# Fitting a helical minibinder to a fungal N-terminal domain-containing protein

Exposed hydrophobic side chains lie among positive charges at this site on a fungal N-terminal domain-containing protein from leotiomyceta. A binder has to cover the greasy surface while leaving nearby polar groups with water or a new partner.

Target sequence: MSDPLSVTACILTLATTGFVVAKGLYQLANGIGSAGEEVRAYAEEIDSFSKLLQRIKAELQEGSNGASQYEQNLLLDIVGVCERVLGPLHRIQKILNPLLERFRDSPRKLRQFRLRVQWTFSSRAKLLFYRKALKGQHRLLDTMLELVILQATKDKSPQNM

Starting minibinder sequence: SEDDIDYTGFPKDDLRRLLRIDVKIVKRLMRKVKAGDASQAQIARYRKIAEKKLARIEKILRQHPELEDDFDDLVDAADDDD

Structure prediction before any mutation:
Amino acid sequence: MSDPLSVTACILTLATTGFVVAKGLYQLANGIGSAGEEVRAYAEEIDSFSKLLQRIKAELQEGSNGASQYEQNLLLDIVGVCERVLGPLHRIQKILNPLLERFRDSPRKLRQFRLRVQWTFSSRAKLLFYRKALKGQHRLLDTMLELVILQATKDKSPQNM
Amino acid sequence: SEDDIDYTGFPKDDLRRLLRIDVKIVKRLMRKVKAGDASQAQIARYRKIAEKKLARIEKILRQHPELEDDFDDLVDAADDDD
């Protein structure tokens, strides 16, 4: 049975990991110049995903501390997203870190060109595979935010019709 | 092997020509991959060619640092067919 503190810790870990990955993708995009627009769009998607997680965390912290079956099922669904996404984010990070380190000492345009080559022929396909999987989880998370907000509204003020 | 060539004595115009050819080949191969037409086997072949050309570029620039502005211009040039 998941509790709000355990779920909040899971969300924090995932959001932090997402911001680190987004930062790495921004660095790659900046390193490969105008060819980096696709990479920058990907970074923005992961950044948005992490921000959405922070919004969910904030709503959970301001909502009811109740343990209704509905609330428990919602918490389990959020944990499910965390479990499916954390591995892919770590794999993205493992691809990015050596790539960014490998060319630290190269001249700026040569580093840019080598990064473009590595992106195009090696890293792009691997990272796009994870991008597709993460988009699915992002859509689930949008739905979960709506449900969290709805639950918070119901707990605060049952209205007279 | 092609990697053993010493470029220190090459005329500068010949080196500029080699840099131009190698950058254009790499850019063309990157365009082929981005277009989405290439199979996995073709991408692997293109990668090997691109890495070999990049290694030659790096060696020329290491032996002739004065050509870095020429290389930077080639990287920044528009990806057309000329």
């Amino acid at each position: 049975m998941s509790d709000p503190l355990s779920v909040t810790a899971c969300i924090l870990t995932l959001a932090t990991t997402g911001f680190v990955v987004a930062k790495g993708l921004y660095q790659l995009a900046n390193g490969i110049g105008s060819a980096g627009e696709e990479v920058r769009a990907y970074a923005e998607e992961i950044d948005s995903f992490s921000k959405l997680l922070q919004r969910i965390k904030a709503e959970l912290q301001e909502g009811s501390n109740g343990a209704s079956q509905y609330e428990q099922n919602l918490l389990l669904d959020i944990v499910g997203v965390c479990e499916r996404v954390l591995g892919p984010l770590h794999r993205i990070q493992k691809i990015l870190n050596p790539l960014l380190e490998r060319f630290r000492d190269s001249p700026r345009k040569l580093r840019q060109f080598r990064l473009r080559v590595q992106w195009t022929f090696s890293s792009r396909a691997k990272l796009l595979f994870y991008r597709k999987a993460l988009k699915g989880q992002h859509r689930l998370l949008d739905t979960m935010l709506e449900l969290v907000i709805l639950q918070a509204t119901k707990d605060k003020s049952p209205q007279n019709m | 092997s092609e990697d053993d060539i010493d470029y220190t004595g090459f005329p500068k115009d010949d080196l500029r020509r080699l840099l131009r050819i190698d950058v254009k080949i790499v850019k063309r191969l990157m365009r082929k991959v981005k277009a989405g037409d290439a199979s996995q086997a073709q991408i692997a072949r293109y990668r090997k060619i691109a890495e070999k050309k990049l290694a030659r570029i790096e060696k020329i620039l290491r032996q002739h640092p004065e050509l870095e502005d020429d290389f930077d211009d080639l990287v920044d040039a528009a990806d057309d067919d000329d």

The binder has 82 residues, so every residue numbered above 100 here belongs to the target. Initially, binder helices 1 and 2 lie against the target's F113, V117 and F121, while helix 3 meets P107, K109, L110 and F113.

All structures and substitution effects described here come from computation, and none is measured in the laboratory. Each variant is built on the best design so far and compared with it.

## M to Y at position 30 and R to Y at position 47

Changing M to Y at position 30 and R to Y at position 47 is predicted to strengthen binding. On helix 1, Y30 gives up methionine's contact with F113, keeps R116, V117, T120 and F121, and hydrogen-bonds to T120. On helix 2, R47 meets only F121, whereas Y47 also covers V117, Q118 and S122 and hydrogen-bonds to Q118.

Nearby, binder K34 reaches T120 and E51 forms salt bridges with R102 and R114, although A50 leaves F121. The rings plausibly cover the site more fully, but neither can be credited alone. Both are carried forward.

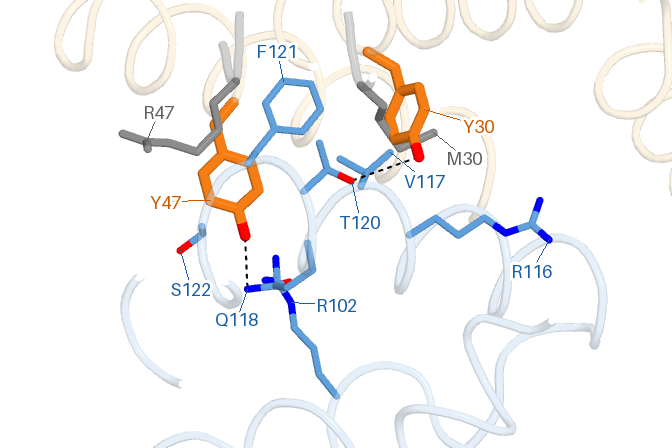
Substitutions M to Y at position 30 and R to Y at position 47, with old side chains gray, new ones orange, and target residues including Q118, T120 and F121 blue. Dashes in these pictures mark polar contacts in a single prediction; a bond that most other predictions lack is treated as absent in the text.

## V to I at position 33

Substituting V to I at position 33 is predicted to weaken binding greatly. This helix 1 residue still touches T120 and F121, and A50 regains F121, but Y30 loses its hydrogen bond to T120. The extra carbon may disturb a close fit, and valine stays.

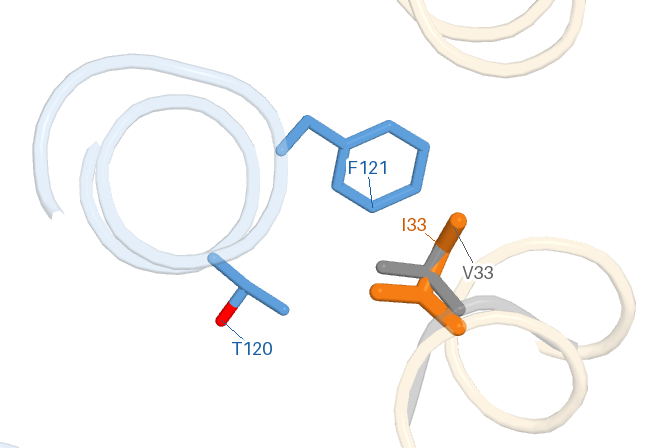
V to I at position 33, beside target T120 and F121.

## F to Y at position 71 and D to G at position 76

Together, F to Y at position 71 and D to G at position 76 sharply weaken predicted binding. On helix 3, the ring keeps K109 and L110 but loses F113, and glycine removes a salt bridge to K109. The Y30 hydrogen bond and V75's contact with K109 also disappear. A poorly accommodated hydroxyl or glycine's tendency to loosen helices could be responsible. Neither substitution is kept.

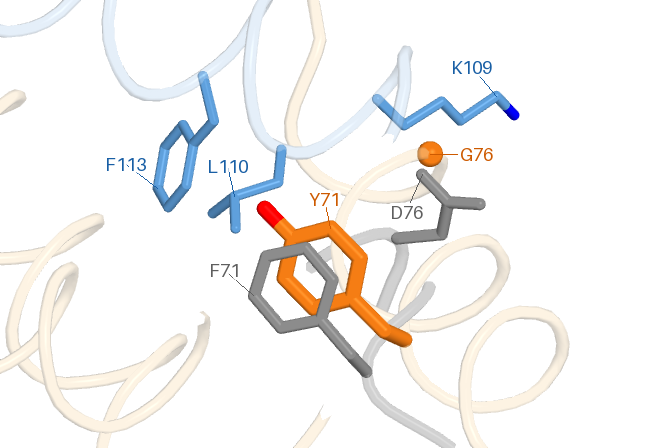
F to Y at position 71 and D to G at position 76, with target K109, L110 and F113.

## Y to S at position 47 and E to K at position 51

Much weaker binding is predicted for Y to S at position 47 with E to K at position 51. The binder cannot be placed reliably, so its new contacts are unknown. Serine removes the ring covering V117 and F121, while lysine puts a positive charge where glutamate pairs with R102 and R114. Either could hurt, and the pair is dropped.

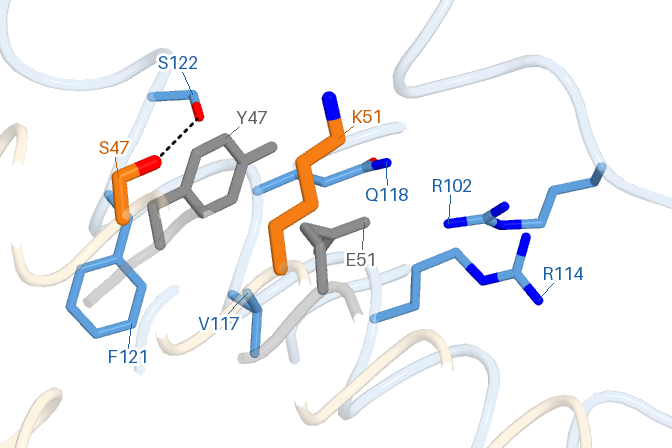
Y to S at position 47 and E to K at position 51, with target R102, R114, V117 and F121.

## E to M at position 51

With E to M at position 51, predicted binding is essentially unchanged. Methionine trades the salt bridges to R102 and R114 for packing against R114 and Q118. Exposed salt bridges often yield little net energy because their charges must shed water, so the exchange may be roughly even. E51 remains.

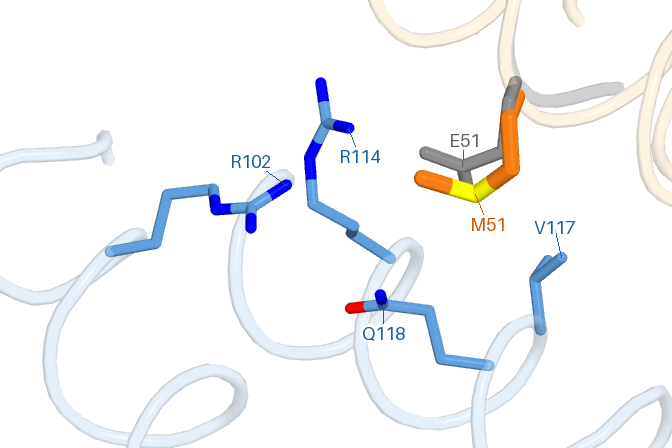
E to M at position 51, among target R102, R114, V117 and Q118.

## Y to F at position 47

The substitution Y to F at position 47 is predicted to strengthen binding. Phenylalanine retains the contacts with V117, Q118, F121 and S122 but lacks the hydroxyl that bonds to Q118, and binder E51 takes over that partner. The ring therefore seems to be the useful part, with glutamate perhaps better placed for the polar interaction. F47 joins Y30 in the best design so far.

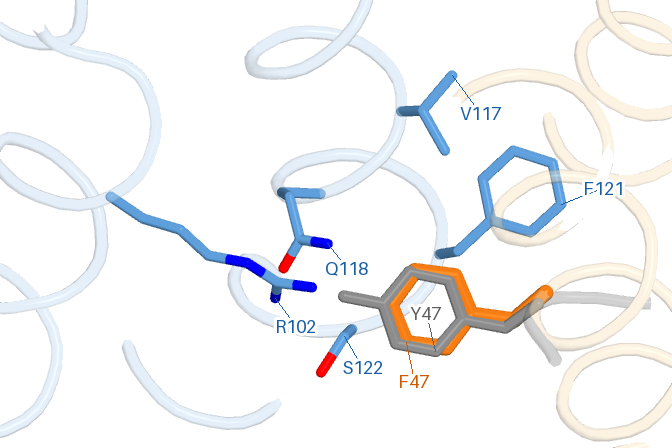
Y to F at position 47, with target V117, Q118, F121 and S122.

## V to I at position 33, alongside F47

In this new background, V to I at position 33 again weakens predicted binding by a large margin. Contacts with T120 and F121 persist, and A50 gains F121. This time the Y30 hydrogen bond survives, so its loss cannot explain both isoleucine results. The contacts reveal no clear cause, and the variant is discarded.

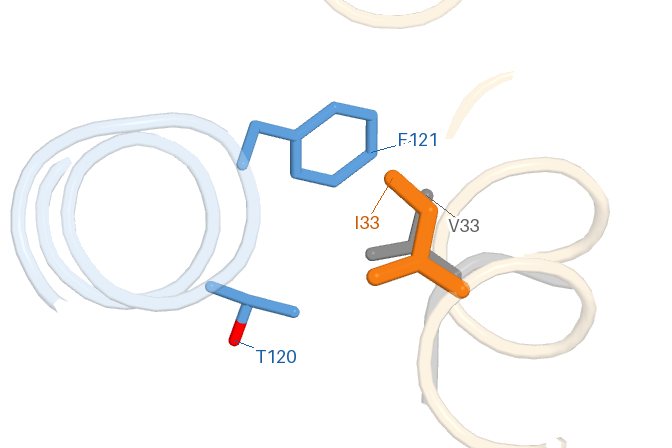
V to I at position 33 in the F47 design, near target T120 and F121.

## V to A at position 33

Trimming V to A at position 33 is predicted to weaken binding. Alanine reaches F121 but no longer T120. Its neighbours also lose ground, as L29 and Y30 leave F121 and K34 leaves T120. Valine appears to support the packing along this stretch of helix 1, and it is retained.

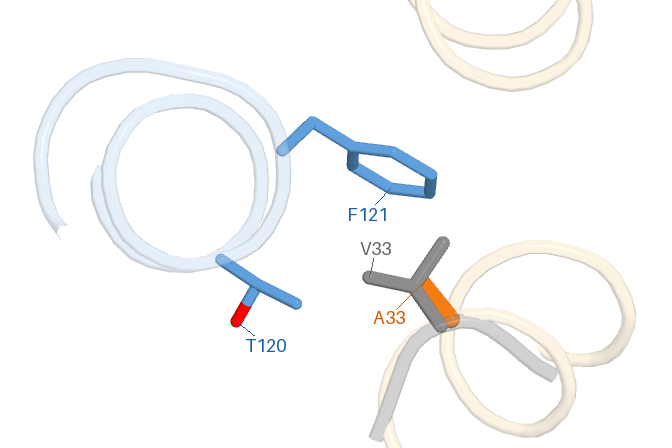
V to A at position 33, facing target T120 and F121.

## V to L at position 33

Predicted binding falls steeply with V to L at position 33. Leucine touches T120 and F121 as valine does, yet L29 and Y30 lose F121 and the Y30 hydrogen bond breaks. Taken with alanine and isoleucine, this suggests a space sized for valine, where excess bulk costs more than a gap. V33 stays.

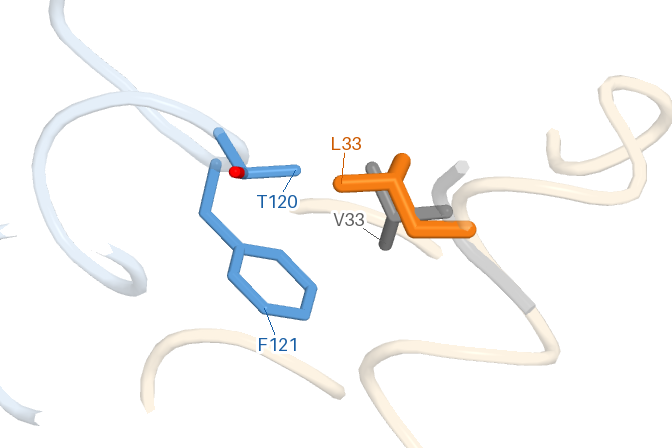
V to L at position 33, next to target T120 and F121.

## A to F at position 55

Going from A to F at position 55 weakens predicted binding. The helix 2 alanine only grazes R114, and phenylalanine finds no lasting target contact. The ring may add exposed hydrophobic surface for no return, though the contacts do not establish a cause. Alanine is kept.

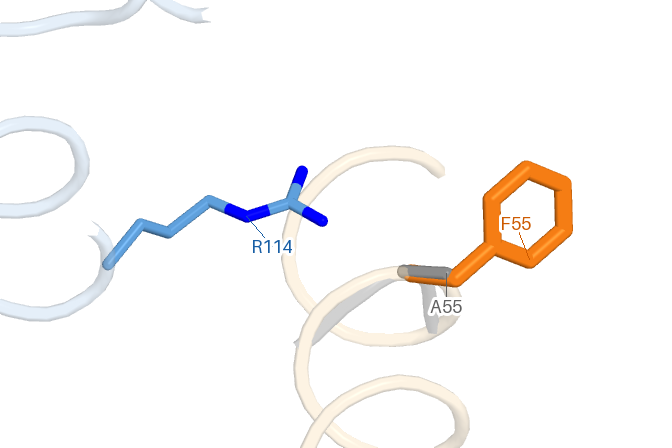
A to F at position 55, with target R114.

## K to M at position 34

The variant with K to M at position 34 is predicted to bind more weakly. Either side chain rests against T120 from helix 1, but with methionine the hydrogen bond between Y30 and T120 is lost. Lysine may help maintain the local geometry, and it remains in place.

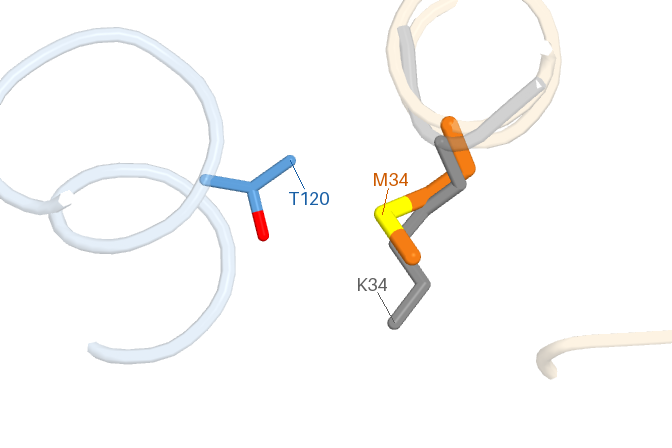
K to M at position 34, beside target T120.

## V to A at position 26 and L to I at position 54

Combining V to A at position 26 with L to I at position 54 is predicted to weaken binding severely. Beforehand, V26 on helix 1 meets F113, and L54 on helix 2 meets F113, R114 and V117. Afterwards, the modelled complex is too uncertain to interpret. Shrinking one side chain and moving the other's branch point may spoil the fit around F113, but their effects cannot be separated. Both are set aside.

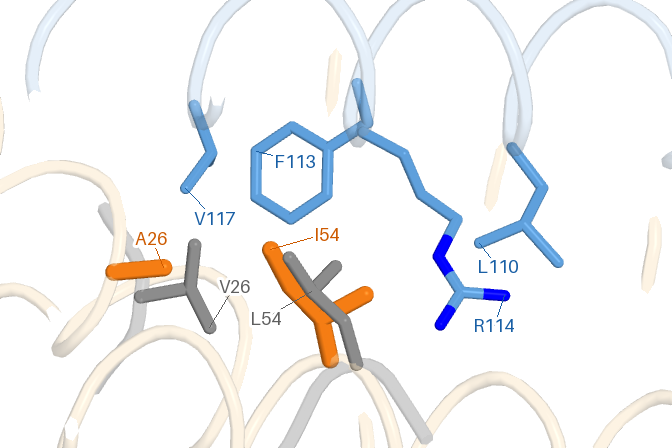
V to A at position 26 and L to I at position 54, with target L110, F113, R114 and V117.

## F to H at position 71

Weaker binding is predicted for F to H at position 71. Phenylalanine lies against K109, L110 and F113, whereas histidine holds no consistent target contact, and K34 also loses T120. A smaller, more polar ring probably suits this hydrophobic patch less well. F71 is retained.

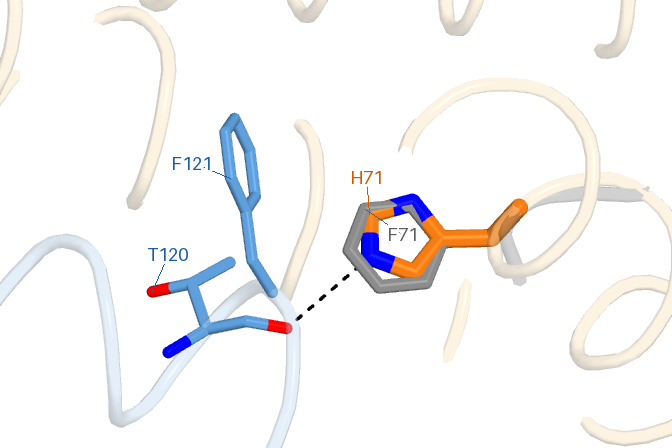
F to H at position 71, with the old binder laid onto the new pose and target T120 and F121 drawn.

## E to N at position 58

Exchanging E to N at position 58 leaves predicted binding about level. This helix 2 residue keeps its hydrogen bond to S106 and its contact with L110 but loses the salt bridge to R114, while binder I57 gains L110. Either the bridge contributes little or the new packing offsets its loss. The design keeps E58.

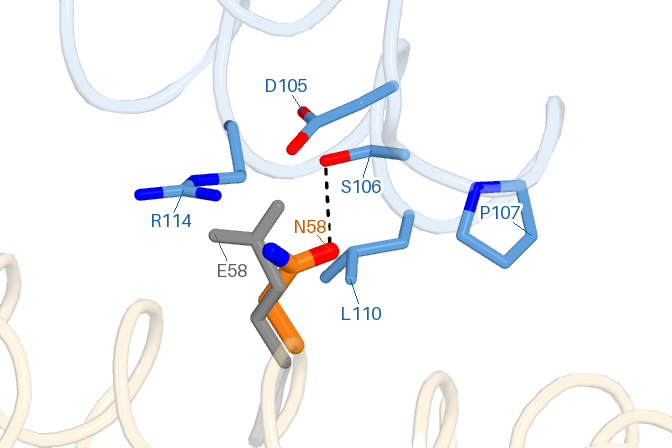
E to N at position 58, near target S106, L110 and R114.

## L to F at position 61

Enlarging L to F at position 61 is predicted to weaken binding. Phenylalanine turns a marginal contact with L110 into a full one, and I57 reaches L110 too. However, V75 loses K109 and F113, and D76 loses its salt bridge to K109. The local gain seems to come at the expense of helix 3, so leucine stays.

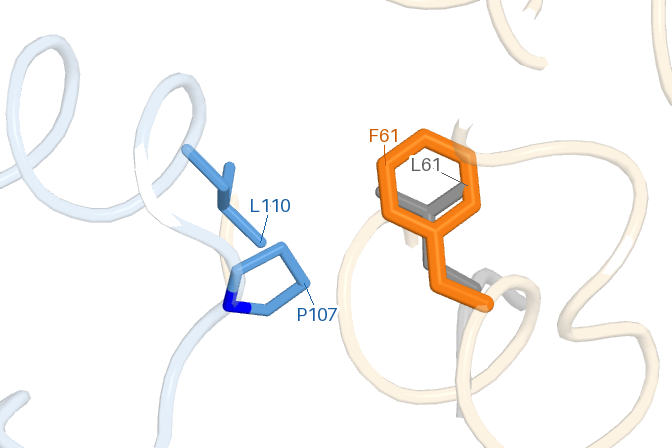
L to F at position 61, with target P107 and L110.

## L to W at position 61 and D to Y at position 76

Pairing L to W at position 61 with D to Y at position 76 greatly weakens predicted binding. Tryptophan meets P107 instead of brushing L110, and tyrosine touches K109 without aspartate's charge pairing. Binder I57 gains L110 and D79 forms a salt bridge with R116, but E68 loses P107, K34 loses T120 and the Y30 hydrogen bond disappears. Such scattered changes suggest that the added bulk shifts the interface. Neither substitution is adopted.

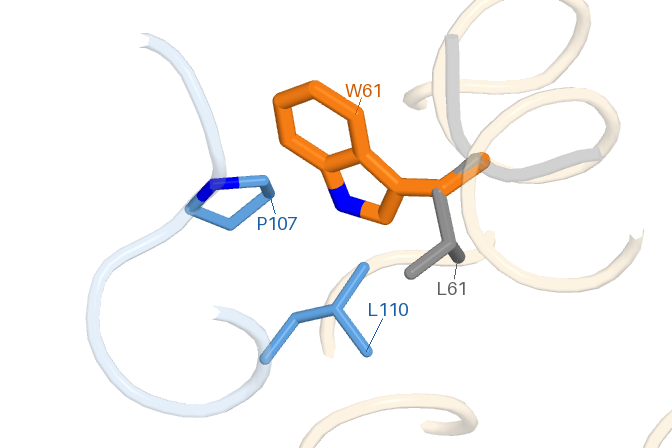
L to W at position 61, beside target P107 and L110.

## L to W at position 29 and E to L at position 51

Binding is predicted to weaken with L to W at position 29 and E to L at position 51. On helix 1, tryptophan meets F121 just as leucine does. L51 only skims Q118, giving up glutamate's hydrogen bond there and its salt bridge to R102. The hydrogen bonds from Y30 to T120 and from E58 to S106 vanish, as does K34's contact with T120. Since methionine is tolerated at position 51 in an earlier background, lost charge may not be the whole explanation. The pair is not kept.

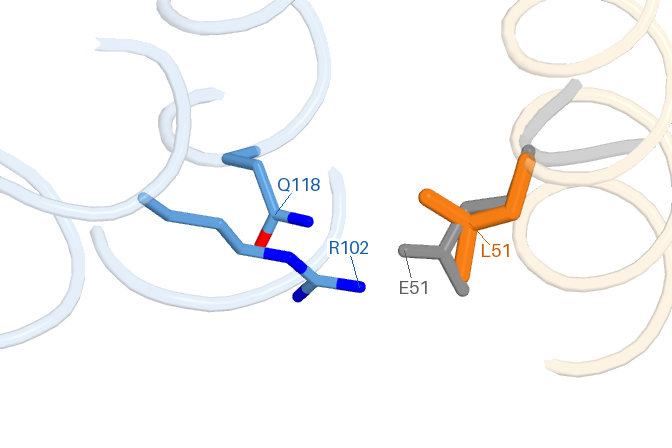
E to L at position 51, with target R102 and Q118.

## V to Y at position 75

Changing V to Y at position 75 is predicted to strengthen binding. From helix 3, tyrosine preserves valine's contacts with K109 and F113, extends to Q112, and hydrogen-bonds to both Q112 and R116. Binder I57 also gains L110, and D76 adds packing against K109. Tyrosine seems to suit this boundary because its ring covers hydrophobic surface while its hydroxyl reaches polar partners. Y75 is kept.

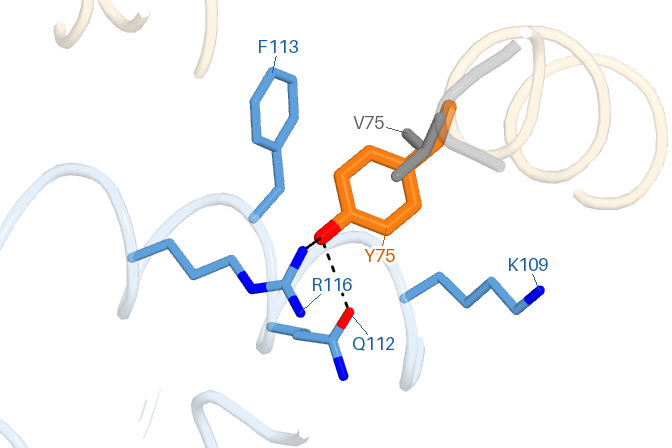
V to Y at position 75, among target K109, Q112, F113 and R116.

## The resulting design

The best design overall carries M to Y at position 30, R to F at position 47 and V to Y at position 75. It is predicted to bind far more strongly than the starting minibinder, and its interface is modelled with confidence.

Final sequence: SEDDIDYTGFPKDDLRRLLRIDVKIVKRLYRKVKAGDASQAQIARYFKIAEKKLARIEKILRQHPELEDDFDDLYDAADDDD

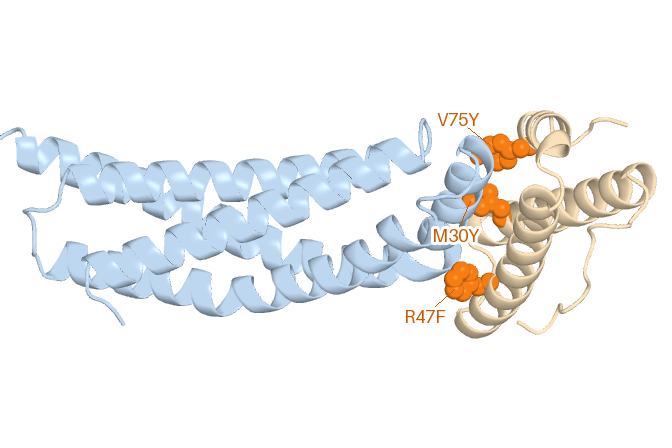
The whole final complex, with the target pale blue, the binder pale orange and side chains that differ from the start as orange spheres.

## What this target wants from a binder

The predictions favor close hydrophobic packing in two regions. Around target F121, binder L29, Y30, V33, I43, Y46 and F47 form a cluster. Phenylalanine is preferred to tyrosine at position 47, and valine to alanine, isoleucine or leucine at position 33. Around target L110 and F113, the packing comes mainly from V26, L54, I57, F71 and Y75, with a nonpolar ring favored at position 71.

At the polar edges, the predictions favor tyrosine at position 75, facing Q112 and R116, and lysine at position 34, beside T120. Y30 bonds to T120 and D76 pairs with K109, though neither position is tested alone. Glutamates at positions 51 and 58 complement the target's arginines, but methionine and asparagine, respectively, do about as well.

The predictions discourage large rings at positions 55 and 61, added bulk at position 33, and combined substitutions that cut back the hydrophobic clusters. An added contact can accompany weaker predicted binding, so judge each substitution also by what happens to the rest of the interface.